# Fitting an antibody to a GRAM domain-containing protein

A surface that mixes greasy and charged side chains asks two things of a binder: cover the hydrocarbon, and leave the polar groups either paired or in water. This site on a GRAM domain-containing protein from Thermoplasmata posed both problems, with leucines and methionines lying among acidic and basic loops.

The target sequence: MIELEKGERVMLEKSANLRGAHRKVPGTLTITNRKLHFIPFLSHRSVTVCMEDIAGVEFVNGLIKKMKVTTEDREYVFSIREAAHVVSLVKALIGSPQDL

The starting antibody Fv: VH: QVQLVQSGAEVKKPGASVKVSCKASGYTFAFAEISWVRQAPGQGIEWMGWILPNSTYANYAQKVQGRVTMTTDRSTSTAYMDLRSLRSDDTAVYYCARQDFDTPRRPLDSYFGYVWGQGTTVTVSS VL: DVVMTQSPLSLPVTLGQPASISCRSSQSLVYSSGYTFLNWFQQRPGQSPRRLIYKASNRDSGVPDRFSGSGSGTDFTLKISRVEAEDVGFYYCMQDMNASFTFGGGTKVEIK

Modelled complex:
């Protein structure tokens, strides 16, 4: 169950597949102005990635279009509808010093 | 002071398209989302969608999905709503509105809640 | 989409008296953290809407304290403790859960 802080809003909630060791893991991806949160349909393990911990986000073009989210110690690869647009959303939510 | 200034009134025929502009000033354009709503004569407010500036992602209301495209232009601080295949029941006043959001890297310093444009009347008649 | 139902549709009130507007959603607006995705907007005659209340009970900046919001789950109320002449207009509830927004049908407040 996702917890939201004061000032936190849901920006997107969609079905997605997260890349696992041997197969894709289907679940629900929720993106807020503060984090990405993935809840698998058939697992108790959720994944939370805070926006401040994201070192990079990129669109992966191919047969199946994906979003790759990179932190200091790992990568998360999501297959999601409109992946290029979702990447642009996450980039805007991360922000940059030059937007200030 | 935060301000949203919309393009002028439009008269269109069924089947045409309309593109309404919404120019923002008085804040950093990237720090707030732009929502579009409409209000038919004598009716309530209907949400059409939102877009985050500097993003190509937009979330559209189901009723207009497939007919609407929302975009932004950071260099002019302007948001656009393009509604295609117009019908007579698209006759309405169209408003843009902005709402602040924060991120961990851009904490809120000065926020003004929702600020609305003055509205753009679009009339669709045969 | 979440359906938002307001009552009454028309609310004539006497100056200085309280007013109460009800809003009901077709599904719960309370998220697991206790956040409630319910907003109230005011639209004065001839003007653009403005937000009065967010998260069911928090007044927006510059909103007088005679306005208060309450409720949870699917049932919400906007109250005006003492109606003033400037409060004439339409009031709308709005949900912003799951990044998909819907408005109630509106309540016309007028002085009798």
């Amino acid at each position: 169950m996702i917890e939201l802080e004061k000032g936190e809003r849901v920006m997107l909630e969609k079905s997605a597949n997260l890349r696992g060791a041997h197969r894709k893991v289907p679940g629900t991806l929720t993106i807020t102005n503060r984090k990405l949160h993935f809840i698998p349909f058939l697992s108790h393990r959720s994944v939370t990635v805070c926006m401040e911990d994201i070192a990079g986000v990129e669109f992966v073009n191919g047969l199946i279009k994906k979003m790759k989210v990179t932190t200091e110690d790992r990568e998360y690869v999501f297959s999601i509808r409109e992946a290029a647009h979702v990447v642009s959303l996450v980039k805007a939510l991360i922000g940059s010093p030059q937007d200030l | 002071q935060v301000q949203l200034v919309q393009s002028g009134a439009e008269v269109k025929k069924p089947g045409a398209s309309v593109k309404v502009s919404c120019k923002a000033s008085g804040y950093t354009f990237a720090f707030a989302e732009i929502s579009w709503v409409r209000q038919a004569p004598g009716q309530g407010i209907e949400w059409m969608g939102w877009i985050l500036p500097n993003s190509t992602y937009a979330n559209y209301a189901q009723k207009v999905q497939g007919r609407v495209t929302m975009t932004t232009d950071r260099s002019t601080s302007t948001a656009y709503m393009d509604l295609r295949s117009l019908r007579s029941d698209d006759t309405a006043v169209y408003y843009c509105a902005r709402q602040d959001f924060d991120t961990p890297r851009r904490p809120l310093d000065s926020y003004f809640g929702y600020v609305w444009g003055q509205g753009t009347t679009v009339t669709v008649s045969s | 989409d979440v359906v938002m139902t307001q009552s009454p549709l028309s609310l004539p009130v006497t100056l200085g008296q309280p007013a109460s507007i009800s809003c009901r959603s077709s599904q719960s607006l309370v998220y697991s953290s206790g956040y409630t995705f319910l907003n109230w907007f005011q639209q004065r005659p001839g003007q653009s809407p403005r937000r009065l209340i967010y998260k069911a009970s928090n007044r927006d900046s510059g909103v007088p304290d005679r306005f208060s919001g309450s409720g949870s789950g699917t049932d919400f109320t906007l109250k005006i403790s003492r109606v003033e002449a400037e409060d004439v207009g339409f009031y709308y509830c709005m949900q912003d859960m799951n990044a998909s927004f819907t408005f109630g049908g509106g309540t016309k407040v007028e002085i009798k």

All structures and outcomes here were computed, so every statement about binding is a prediction from a modeled interface and not a measurement. Antibody residues are marked heavy or light and numbered sequentially along each chain; unmarked residues belong to the target. Each candidate carried one substitution in the current lead, initially the starting design.

## Heavy CDR3 and CDR1

Heavy D102Q, in CDR3, left computed binding about level. The aspartate had formed a salt bridge with R34 and a backbone hydrogen bond to N33, and neutral glutamine kept only the latter. The charge pair appeared dispensable, though neighboring contacts also shifted. The substitution was not kept.

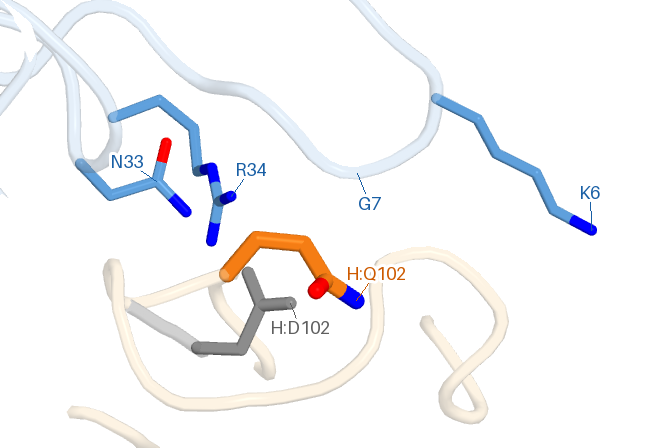
Heavy D102Q near N33 and R34, with the old side chain gray, the new one orange and target residues blue. In every panel, a dashed line is a polar contact in that particular model; only those that persist from model to model count as bonds in the text.

Heavy F31Y, in CDR1, scored about the same as the current lead and was set aside. Phenylalanine had rested against D99 and L100, while tyrosine retained only L100. The added hydroxyl brought no evident benefit.

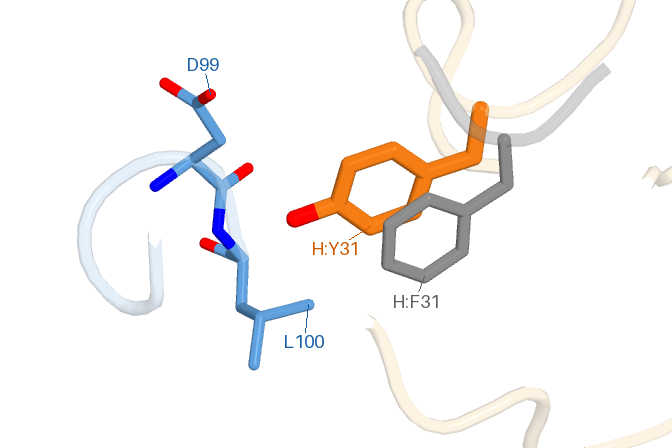
Heavy F31Y beside target D99 and L100.

## Light CDR1 and heavy CDR2

With light Y31R, in CDR1, computed binding went up, and this candidate became the current lead. Tyrosine had lain against I2 and L4. Arginine kept the L4 contact, and neighboring light S32 gained a hydrogen bond to the L4 backbone. A flexible, positive side chain may have suited the target's glutamate-rich N-terminal region.

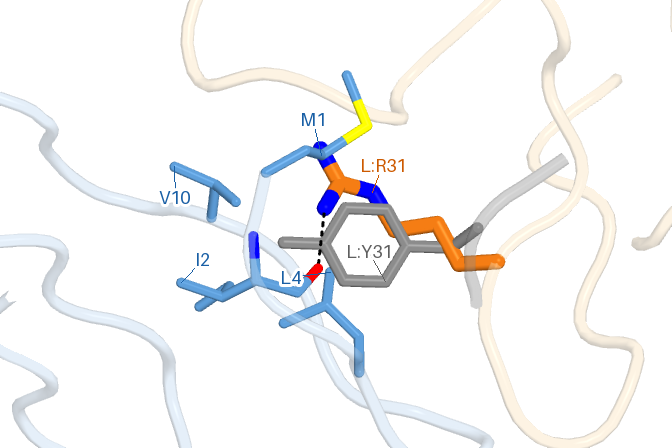
Light Y31R near I2 and L4, with the old binder laid onto the new pose.

Heavy Y57F, in CDR2, scored below the current lead. Tyrosine had contacted L12, K14, H85 and L89, with its backbone hydrogen-bonded to S88. Phenylalanine held only H85 and L89, and nearby heavy S55 lost its hydrogen bonds. The hydroxyl may have helped seat the whole loop.

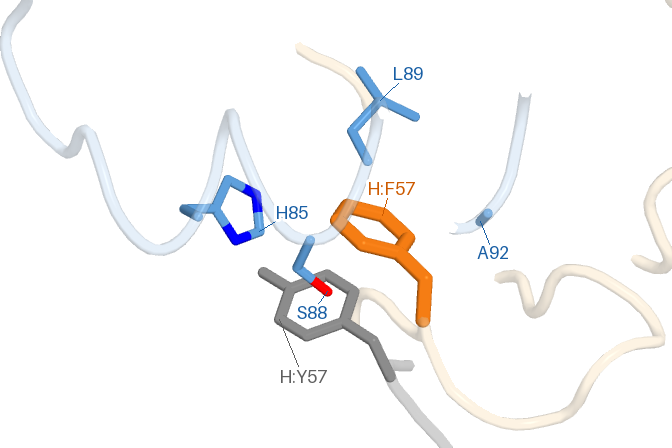
Heavy Y57F near H85, S88 and L89, with the old binder laid onto the new pose.

Computed binding went down with light S32E. This CDR1 serine had fitted against E3 and L4 and bonded to the L4 backbone, whereas glutamate only grazed M1. A longer, negative side chain was plausibly a poor neighbor for E3.

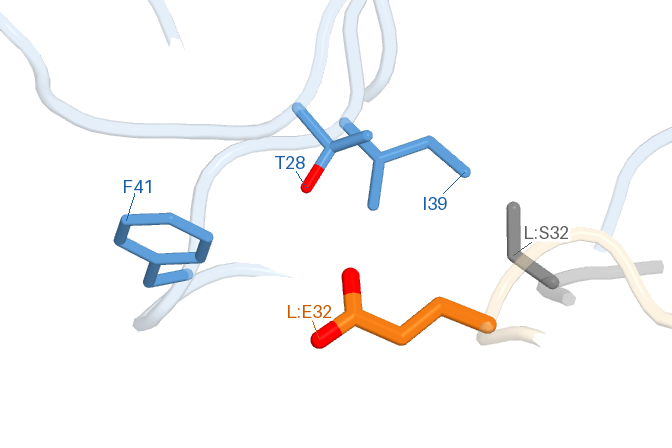
Light S32E with T28, I39 and F41, the old binder overlaid on the new pose.

Heavy L52Q sent computed binding far down. The CDR2 leucine had nestled among M11, L89, A92 and L93, a hydrophobic patch. The candidate could not be placed reliably, so its contacts were unknown, but burying a polar amide there would probably be costly.

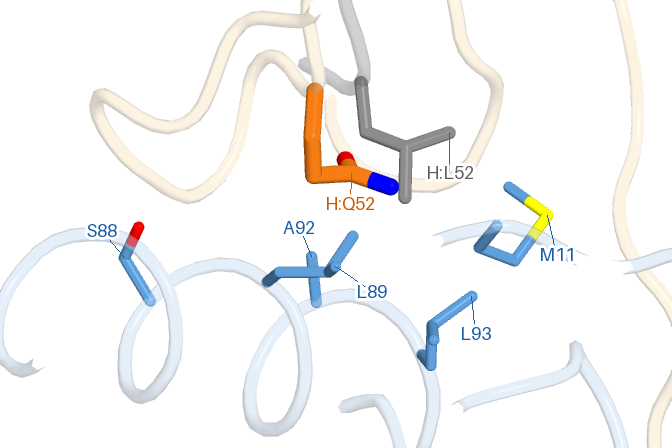
Heavy L52Q laid onto the earlier design's pose, near M11, L89, A92 and L93.

Further along that loop, heavy S55A scored below the current lead. Serine had hydrogen-bonded to S88 and the L89 backbone. Alanine, lacking the hydroxyl, merely brushed S88 and A92, and heavy T56 lost its bond to H85. This part of the helix seemed to favor a small polar partner.

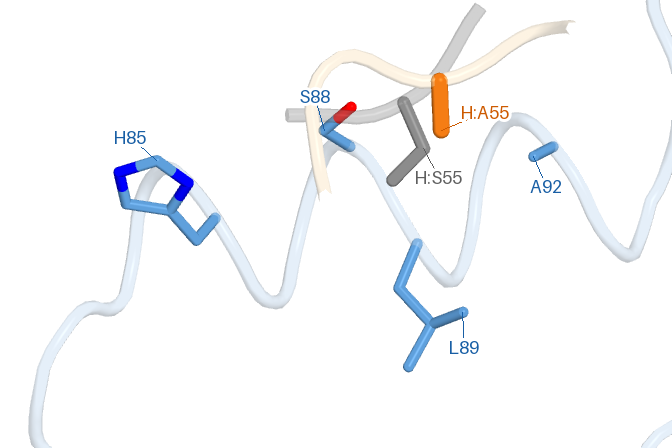
Heavy S55A beside H85, S88, L89 and A92.

Heavy Y57H also lowered computed binding. Tyrosine had reached from strand residues L12 and K14 to helix residues H85 and L89, but the histidine candidate gave no dependable pose to compare. Together with the phenylalanine result, this suggested that an aromatic ring alone was insufficient.

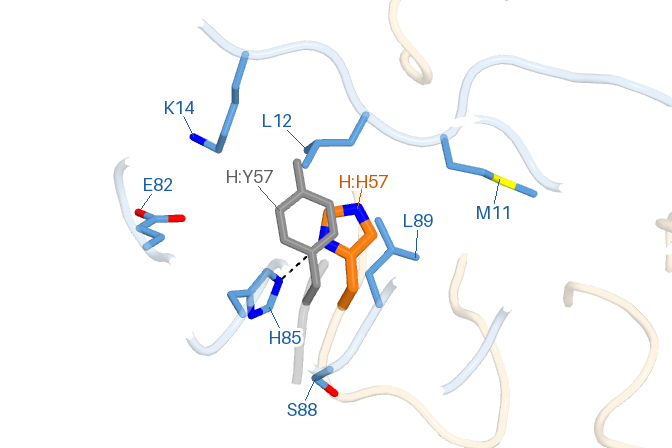
Heavy Y57H with L12, K14, H85 and L89.

## Light CDR1 and the target's N terminus

Light Y35N scored above the current lead and was carried forward. Tyrosine had leaned on K6 and G7, while asparagine hydrogen-bonded to the L4 backbone. A compact amide may have matched this loop's exposed backbone better than a ring, even though heavy S55 lost its bond to L89.

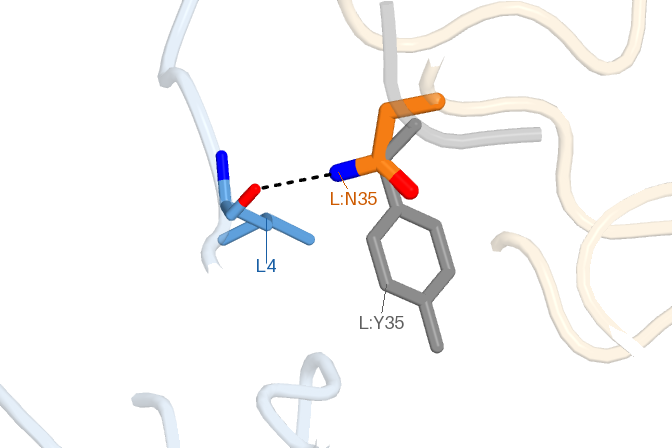
Light Y35N near L4, with the old binder laid onto the new pose.

Light S32I took computed binding down. Serine's contact with E3 gave way to an isoleucine contact with M1, and light A99 came away from M11. With both glutamate and isoleucine disfavored, the position seemed to prefer serine's small size or its hydroxyl.

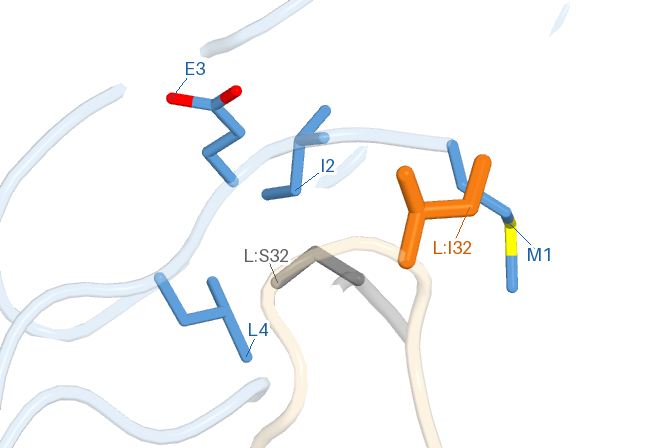
Light S32I beside M1, I2, E3 and L4.

Light R31Y, restoring the original residue, scored below the current lead. Arginine had by then formed a salt bridge with E13. Tyrosine hydrogen-bonded to E13 and spread across I2, L4 and V10, while heavy CDR2 lost contacts with L12, H85 and L89. Broader local packing apparently did not compensate, and arginine was favored in both backgrounds.

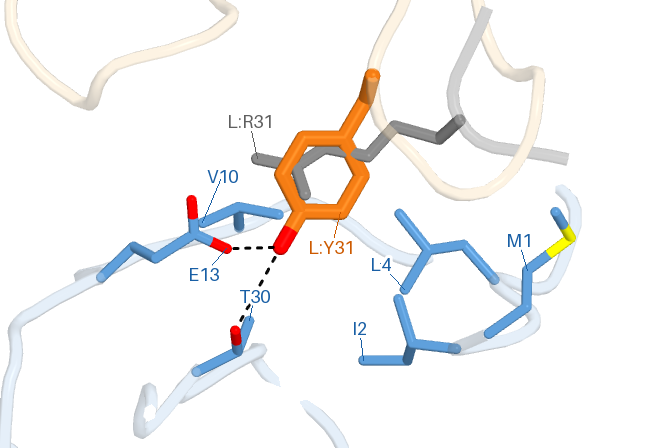
Light R31Y among I2, L4, V10 and E13.

## The CDR3 loops and the edge of light CDR1

Computed binding fell with heavy P104E, in CDR3. Proline had sat against R34, M51 and E52. Glutamate made a salt bridge with R34 but also pressed against negatively charged E52. That repulsion, or the loss of proline's rigidity, may have outweighed the new pairing.

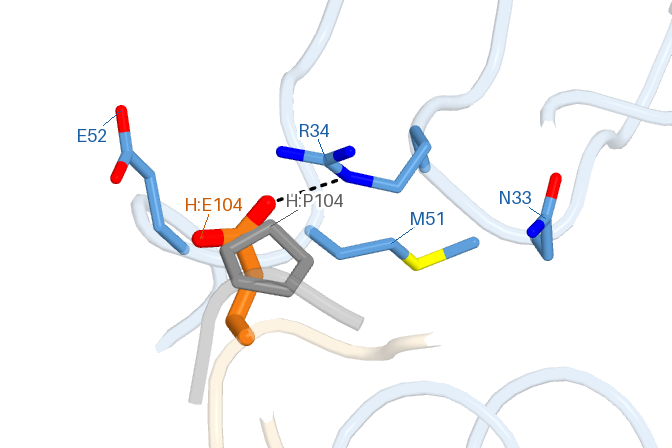
Heavy P104E near R34, M51 and E52.

Light G34D, in CDR1, scored far above the current lead and replaced it. Neither glycine nor aspartate touched the target consistently, so direct contacts did not explain the gain. Replacing flexible glycine might have steadied the loop, but that remained conjecture.

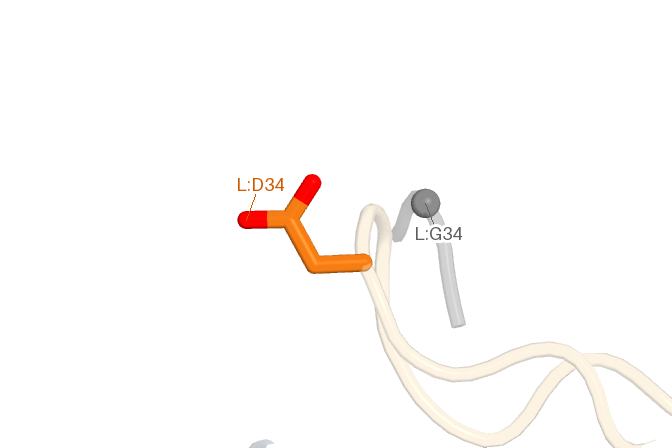
Light G34D, with the old binder laid onto the new pose and no target residue close enough to draw.

With light M97F, in CDR3, computed binding went down. Methionine had skimmed L4 and V10, and phenylalanine skimmed only V10. Light CDR1 gained contacts, but heavy S55 and heavy T56 lost hydrogen bonds to the helix bearing H85 and S88. The rigid ring may have shifted how the antibody sat.

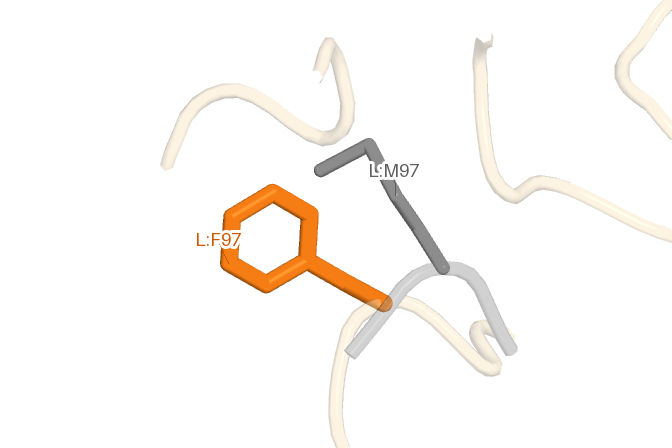
Light M97F, with no target residue close enough to draw.

Heavy P104A scored roughly level with the current lead and was not adopted. Proline had packed against R34 and M51, while alanine made only glancing contact with N33, R34 and E52. This tolerance suggested that glutamate's earlier penalty came from its charge or size more than from losing proline.

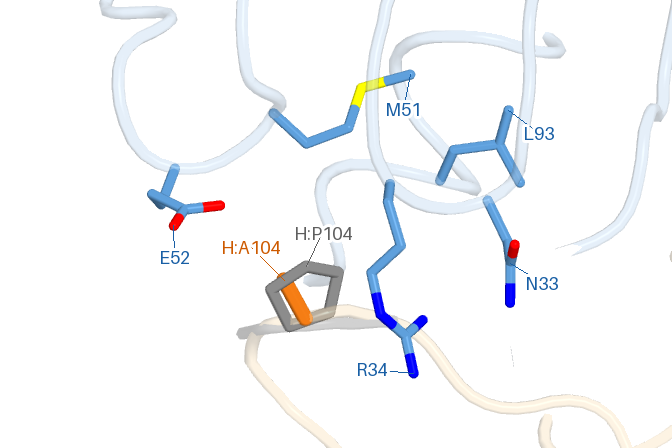
Heavy P104A near N33, R34, M51 and E52.

Light F37R, in CDR1, reduced computed binding. Phenylalanine had rested on L4 and R9. Arginine gave up that packing and put a positive charge near R9, probably exchanging a useful nonpolar surface for repulsion.

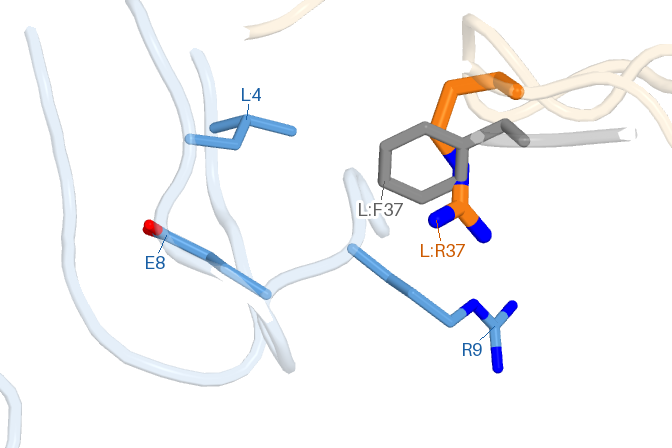
Light F37R beside L4, E8 and R9.

Heavy P107R, in CDR3, left computed binding essentially unchanged, and the current lead stood. Proline had made no lasting target contact, while arginine approached the like-charged R34. Perhaps water screened the charges, or the long side chain had room to move.

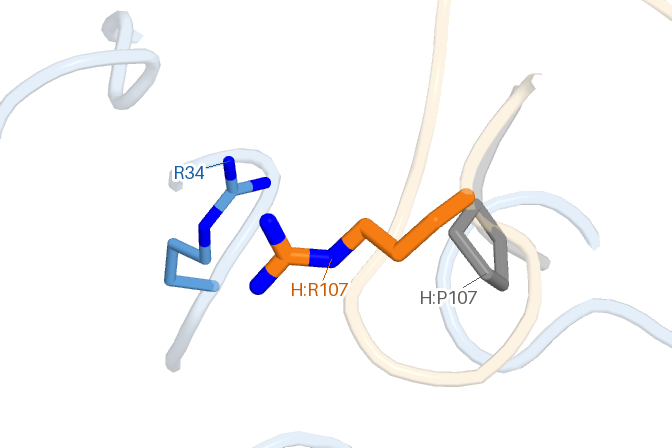
Heavy P107R near target R34.

## What the target wants from a binder

The best design combined light Y31R, light G34D and light Y35N, all in CDR1. Its computed binding was far above that of the start, and its interface was predicted with moderate confidence.

Its sequence: VH: QVQLVQSGAEVKKPGASVKVSCKASGYTFAFAEISWVRQAPGQGIEWMGWILPNSTYANYAQKVQGRVTMTTDRSTSTAYMDLRSLRSDDTAVYYCARQDFDTPRRPLDSYFGYVWGQGTTVTVSS VL: DVVMTQSPLSLPVTLGQPASISCRSSQSLVRSSDNTFLNWFQQRPGQSPRRLIYKASNRDSGVPDRFSGSGSGTDFTLKISRVEAEDVGFYYCMQDMNASFTFGGGTKVEIK

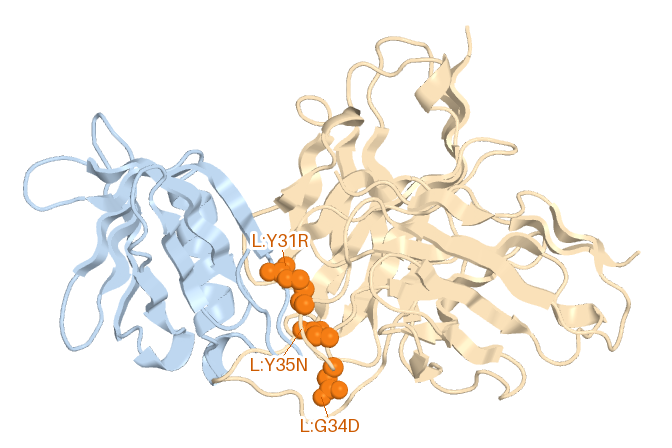
The whole final complex, with the target pale blue, the binder pale orange and the substituted side chains as orange spheres.

The predictions favored keeping heavy CDR2 intact: hydrophobic leucine at heavy 52 against M11, serine at heavy 55 to bond with S88, and tyrosine at heavy 57 to span strand and helix. Heavy W50 on M11, heavy E33 paired with R9, and the hydrogen bonds of heavy T56 and heavy R105 also supported the modeled interface, though none was varied.

Along the target's N terminus, the predictions favored arginine at light 31, serine at light 32 and asparagine at light 35, all hydrogen-bonded to target backbone in the final model. They also favored phenylalanine at light 37 against L4 and R9, and aspartate at light 34 despite its lack of steady contact.

They argued against an amide in the hydrophobic patch, removing the hydroxyl at heavy 55 or heavy 57, and adding bulk at light 32 or light 97. Like charges were disfavored where they replaced packing residues, beside E3, R9 or E52, but one was tolerated at heavy 107, which had no steady contact to lose.